Biochemist: The binder covers a largely acidic surface, dotted with aromatic side chains, on a bacterial glutathione reductase.

The target sequence is: MNLELIRNALSSSDSESIQTLLDDEETVFWVDWREEDDVLVEYCEEILQTGELSAEELDADNEAGFELFVQYQERRIKVPLETGEGDRHITLVSINQVLKPDYEIRFCIDSNGSDTLAFLPLPTTDWQALESEFGEAVDKHFYRLSDKPNLFTDQVNF

The starting minibinder, of 63 residues, is: GLRRKLTPEEKAALREVRKEYRHAFEAERERFFAGHPRYSPEAREFLDRFYAELYREARERAQ

Predicted complex (target, then binder):
Amino acid sequence: MNLELIRNALSSSDSESIQTLLDDEETVFWVDWREEDDVLVEYCEEILQTGELSAEELDADNEAGFELFVQYQERRIKVPLETGEGDRHITLVSINQVLKPDYEIRFCIDSNGSDTLAFLPLPTTDWQALESEFGEAVDKHFYRLSDKPNLFTDQVNF
Amino acid sequence: GLRRKLTPEEKAALREVRKEYRHAFEAERERFFAGHPRYSPEAREFLDRFYAELYREARERAQ
Repeated sequence: MNLELIRNALSSSDSESIQTLLDDEETVFWVDWREEDDVLVEYCEEILQTGELSAEELDADNEAGFELFVQYQERRIKVPLETGEGDRHITLVSINQVLKPDYEIRFCIDSNGSDTLAFLPLPTTDWQALESEFGEAVDKHFYRLSDKPNLFTDQVNF
Repeated sequence: GLRRKLTPEEKAALREVRKEYRHAFEAERERFFAGHPRYSPEAREFLDRFYAELYREARERAQ
């Protein structure tokens, strides 16, 4: 990950700095609505390189045909998928839950223009340092995930 | 379920193709979604065709 790109985007807010950040796949990862839910966990681990974040997908006798688990250290969470298809948003929320308090994923608001959205995972201490340095500008660019709204299925105005 | 598991090679190819398609068609996709909510029937048809081509390209590369 490259904290300097993040600082440049926060300090300038110009389109070039933002695009440079969003194009750096060692810093942000991109998710579309057809993405496999377990692959999101792999994208997040490739950026954070915790060595301890993984996904397990198990065949199951349910409408979806599978169950998905996210694991970090000794924590293991079943992703609460309620439909016959995956749910990228709930999977992201579940990743945050298992990583807490060491890391947090936030949505890159500037990526909101189509069906494909960018996410930035950082150590919690890095989020705190950015908030100390840039204040409210952090919330202008990075949105905290919660169960609602669902970024992929709900219309959300930023 | 009905979905086929992707091989590791297919997953790797799909990631590279997704990156290429995101950049190559960014303006077209943004223009389309400016006129259609991403959850509209028109958007769903557009995305189904777009991602079908992306998956086809990924499978070709993985062979």

How do they meet?

Structural biologist: Two binder helices and their connecting loop lie across the target's Trp30–Glu36 and Asn112–Thr116 stretches, with many basic side chains facing carboxylates. All structures and outcomes here are predictions, and none is measured.

Biochemist: What does Lys5Leu/Arg38His/Leu47Lys/Tyr55Phe do to the binder?

Structural biologist: It ranks worse than the start, with no reliable binding pose. Arg38 originally hydrogen-bonds to target Asn112 and the backbone of Ser114 and Leu151, which shorter histidine may not reach. Phe55 also lacks the hydroxyl for bonding to target Arg34's backbone.

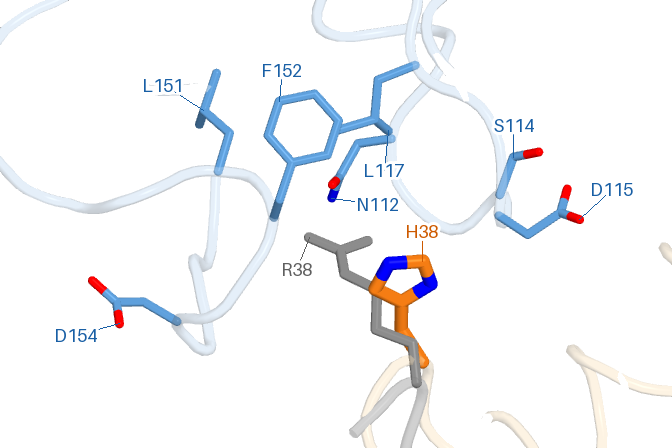
Arg38His near target Asn112, Ser114 and Leu151, with the old side chain gray, the new orange and target residues blue. Only one of the repeated predictions is pictured each time, with dashes for its possible hydrogen bonds; only those that persist from model to model count as bonds in the text.

Biochemist: And Arg15Met/Tyr39Phe/Leu47Ala/Asp48Gly?

Structural biologist: This is computed to be unfavorable, and its placement is uncertain. It removes the charges that pair Arg15 with target Glu46 and Asp48 with target Arg34, and glycine may loosen the second helix.

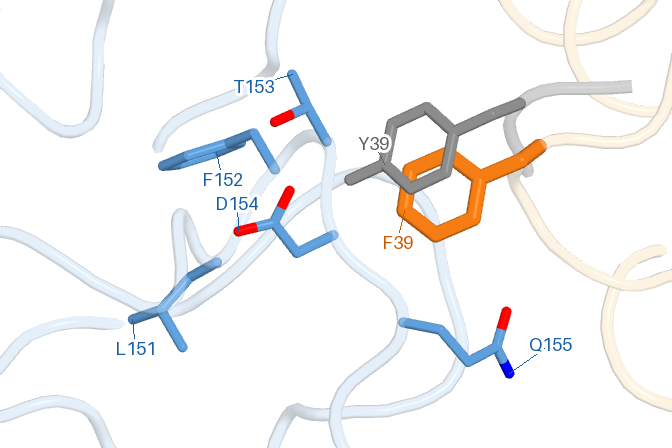
Tyr39Phe beside target Phe152, Thr153 and Asp154.

Biochemist: How does Arg29Asp/Leu54Lys fare?

Structural biologist: Worse in the ranking, without a dependable pose. Arg29 gives up its salt bridge to target Asp115, while Leu54 has no steady contact to lose. The individual effects can't be separated.

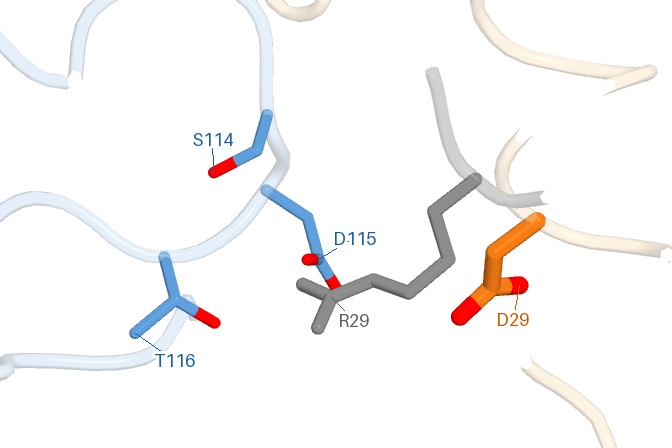
Arg29Asp with target Ser114, Asp115 and Thr116.

Biochemist: What about Phe50Arg/Tyr51His?

Structural biologist: It ranks better and becomes the current lead. His51 keeps only the packing on target Arg34, dropping tyrosine's hydrogen bonds to target Asp115 and Thr116, but binder Tyr21 now bonds to Asp115. Arg50 makes no steady contact, though its charge may suit the acidic surroundings.

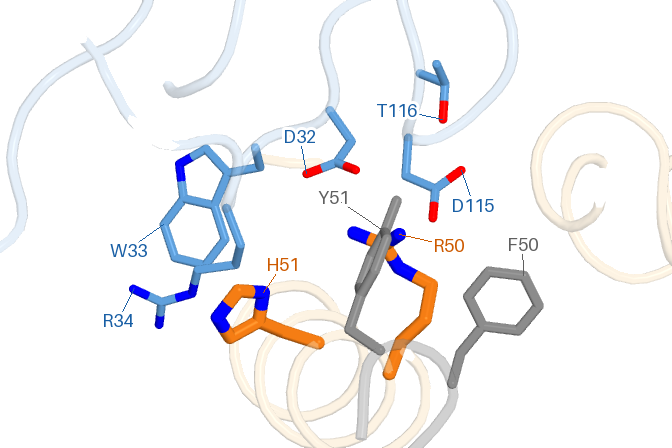
Phe50Arg/Tyr51His near target Asp32, Arg34 and Asp115.

Biochemist: On that lead, Lys19Arg/Phe33Arg/Arg38Ala/Leu47Tyr?

Structural biologist: The variant is predicted to be severely damaging, and no convincing complex forms. Alanine cannot make Arg38's hydrogen bonds, and the Phe33 ring that rests on target Ser114 and Asp115 is gone.

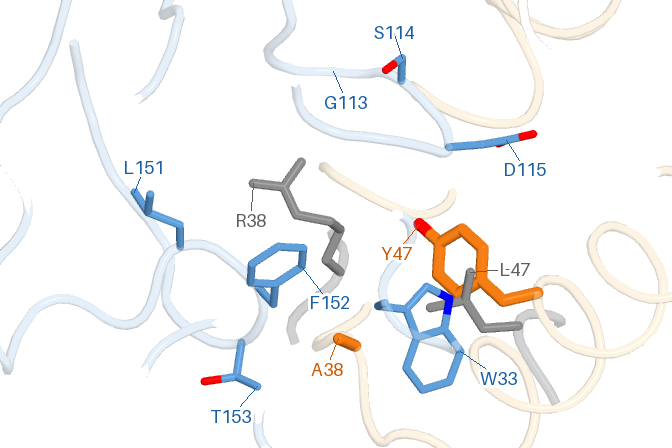
Arg38Ala/Leu47Tyr around target Trp33, Ser114 and Asp115.

Biochemist: Phe33His/Arg38Glu/Leu47Pro/Asp48Arg?

Structural biologist: It ranks far worse, with its docking unresolved. Proline probably distorts the helix where Leu47 meets target Trp33, Glu38 cannot donate bonds to backbone carbonyls, and Arg48 would face target Arg34.

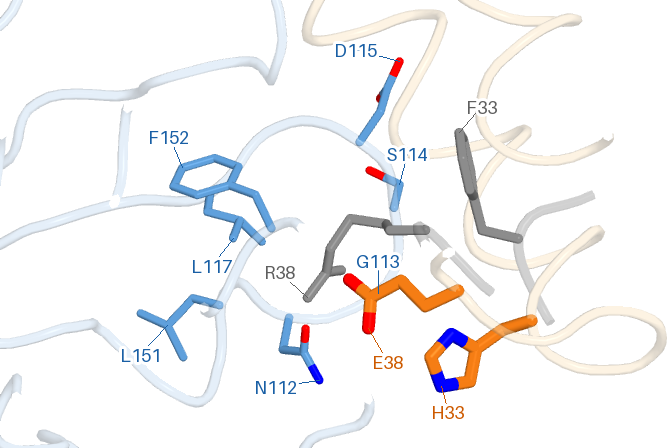
Arg38Glu/Phe33His, laid onto the earlier design's pose, near target Asn112, Ser114 and Asp115.

Biochemist: What happens with Arg22Ser/Phe33Ser/Arg38Met/Tyr39Gly?

Structural biologist: The result is computed to be strongly unfavorable, again without a trustworthy pose. In the lead, Arg22 pairs with target Asp23 and Glu25 and lies against Trp30. Serine can hardly replace that, and three other contacting side chains change too.

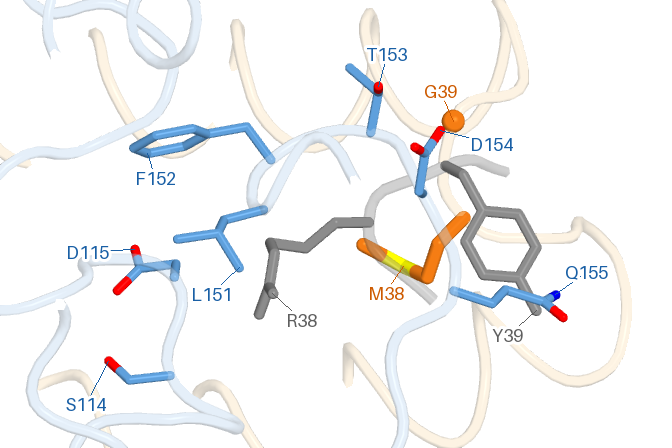
Arg38Met/Tyr39Gly beside target Ser114, Leu151 and Thr153.

Biochemist: And Arg18Lys/Arg22Tyr/Phe33Tyr/Asp48Asn?

Structural biologist: That ranks worse, and the binder's position is unclear. Lys18 keeps a positive charge for target Asp32 and Glu35, but neutral residues at 22 and 48 cannot form salt bridges, which may be the cost.

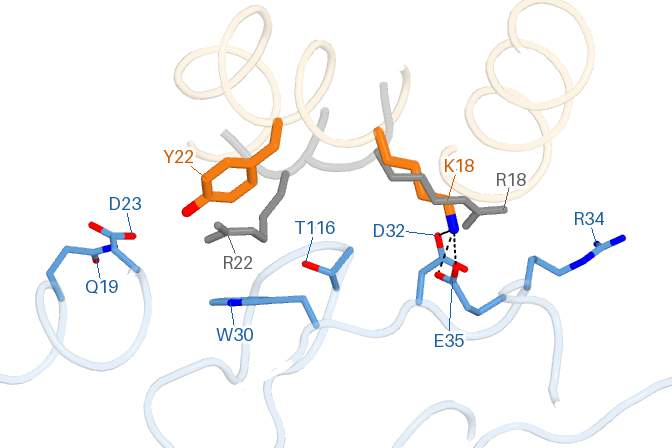
Arg18Lys/Arg22Tyr with target Asp23, Trp30, Asp32 and Glu35.

Biochemist: What of Leu2Arg/Arg44Phe?

Structural biologist: It is predicted to be damaging. Arg2 only grazes target Ala64 and Gly65, and Phe44 rests on target Trp33 just as arginine does. Elsewhere, Lys19 loses its salt bridge to target Glu25, and Arg38 its bond to target Ser114.

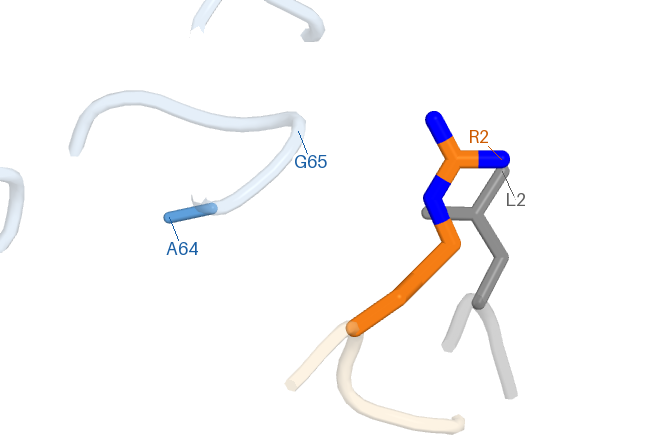
Leu2Arg near target Ala64 and Gly65.

Biochemist: Glu9Ala/Tyr21Arg/Tyr39Gly/Leu47Met?

Structural biologist: This ranks below the lead and yields no reliable arrangement. It replaces Tyr21, which bonds to target Asp115, and Tyr39, which covers target Thr153 to Gln155. Either loss could contribute.

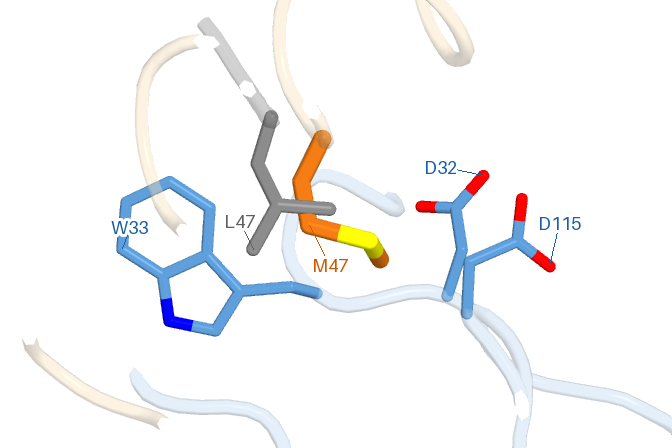
Leu47Met beside target Asp32, Trp33 and Asp115.

Biochemist: How about Arg15Lys/His51Tyr?

Structural biologist: The pair is computed to be unfavorable, leaving the pose in doubt. Arg15 bridges target Glu42 and Glu46, and His51 touches target Arg34. Since lysine keeps the charge and tyrosine is the starting residue, these contacts offer no clear explanation.

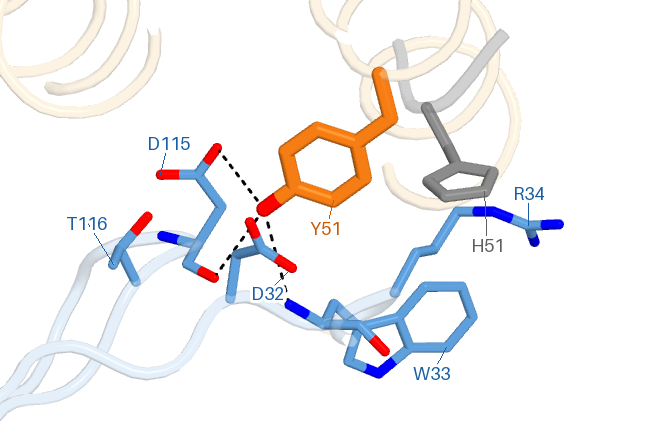
His51Tyr near target Asp32, Arg34 and Asp115.

Biochemist: And His23Tyr/Arg38Leu?

Structural biologist: It ranks worse, with no settled placement. His23 merely brushes target Asp23, so the likelier cause is leucine's inability to make Arg38's hydrogen bonds.

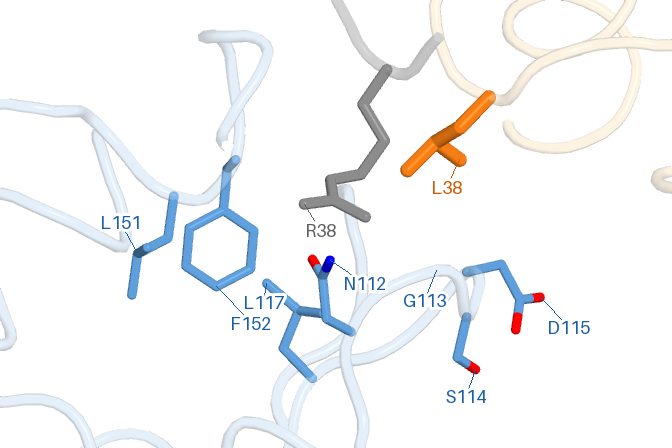
Arg38Leu among target Asn112, Ser114, Leu117 and Leu151.

Biochemist: What does Arg29Asp/Leu47Gln/His51Tyr/Leu54Lys give?

Structural biologist: It ranks far better and is now the current lead. Lys54 forms salt bridges with target Asp32 and Asp115, perhaps offsetting Asp29's like charge near Asp115. Gln47 preserves the packing on target Trp33, and Tyr51 covers target Asp32 and Arg34. Binder Lys5 also gains bridges to target Glu36 and Asp38. Three of these mutations appear in earlier variants that rank worse, so context evidently matters.

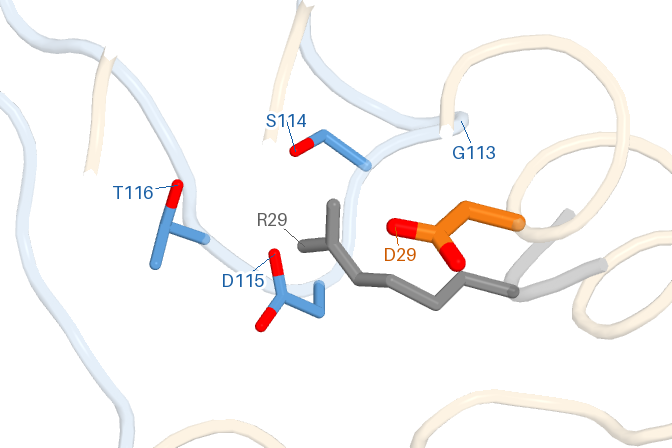
Arg29Asp beside target Ser114, Asp115 and Thr116.

Biochemist: From there, Arg15Lys/Arg18Met?

Structural biologist: This is predicted to be advantageous and takes over as the current lead. Lys15 retains target Tyr43 and Glu46 as partners but releases Glu25. Met18 trades a salt bridge with target Glu35 for packing against Asp32 and Glu35. With Lys54 already pairing with Asp32, close fit may matter more here than another charge.

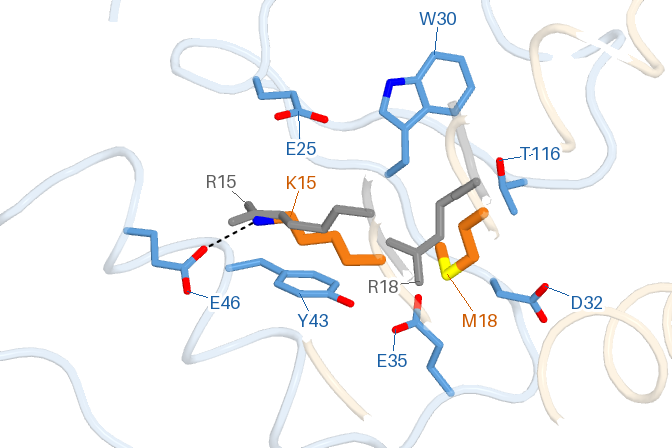
Arg15Lys/Arg18Met with target Asp32, Glu35, Tyr43 and Glu46.

Biochemist: What about Lys5Asn/Arg38Phe?

Structural biologist: It ranks far worse. Asn5 exchanges salt bridges to target Glu36, Asp38 and Glu57 for a backbone hydrogen bond to Glu36. Phe38 sits against target Ser114, Asp115 and Phe152 but forfeits arginine's bonds to the target backbone. Both losses may count.

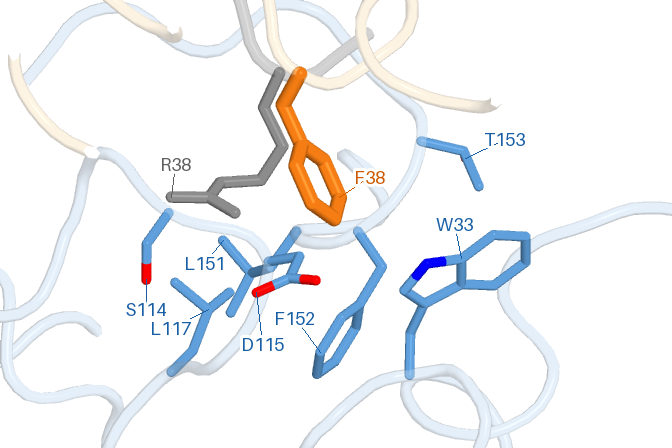
Arg38Phe near target Ser114, Asp115 and Phe152.

Biochemist: And Leu14Phe/Glu30Ala/Arg38Tyr/Tyr39Gly?

Structural biologist: This is computed to be favorable and replaces the lead. Tyr38 hydrogen-bonds to the backbone of target Gly113 and Ser114 while contacting Leu117 and Thr153, so it seems to combine a ring's packing with arginine's donor role. Phe14 adds contact with target Asp32 and Glu35. Ala30 and Gly39 hardly reach the target. No single mutation can claim the gain.

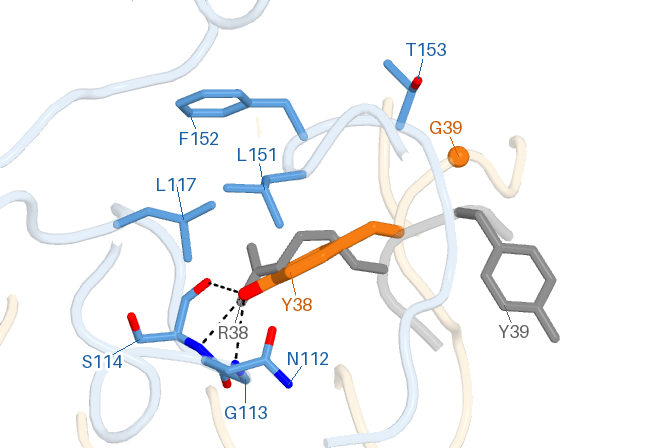
Arg38Tyr/Tyr39Gly among target Gly113, Ser114, Leu117 and Thr153.

Biochemist: Which design is best overall?

Structural biologist: That last variant, which ranks far better than the start and has a confidently predicted interface.

Its sequence is: GLRRKLTPEEKAAFKEVMKEYRHAFEAEDARFFAGHPYGSPEAREFQDRRYAEKYREARERAQ

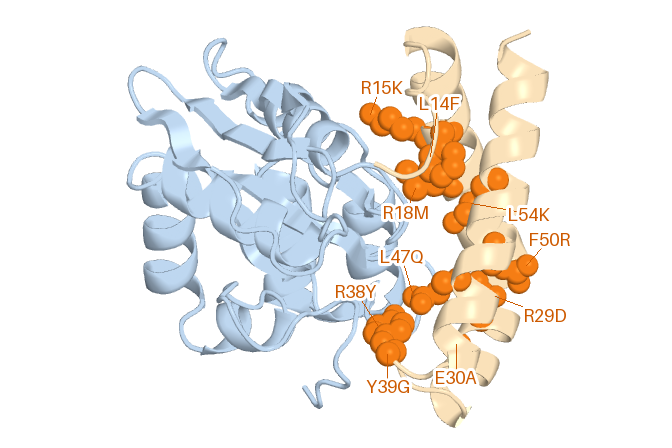
The final complex, with the target pale blue, the binder pale orange and side chains differing from the start as orange spheres.

Biochemist: So what does this target want from a binder?

Structural biologist: The predictions favor positive charges placed at its carboxylates: Lys5 at target Glu36, Asp38 and Glu57, Lys11 at Glu42, Lys15 at Glu46, Arg22 at Asp23, and Lys54 between Asp32 and Asp115. Binder Asp48 complements target Arg34.

They also favor broad packing surfaces: Phe14 and Met18 against target Glu35, Phe33 over Gly113 to Asp115, Arg44 and Gln47 on Trp33, and Tyr51 on Asp32 and Arg34. Binder position 38 appears to need a long hydrogen-bond donor, arginine or tyrosine, that reaches the target backbone around Ser114.

The predictions argue against short, acidic or purely nonpolar residues at 38, replacing Phe33, and removing the charges at 5, 22 or 48. Those changes always come with other mutations, so each warning is an inference.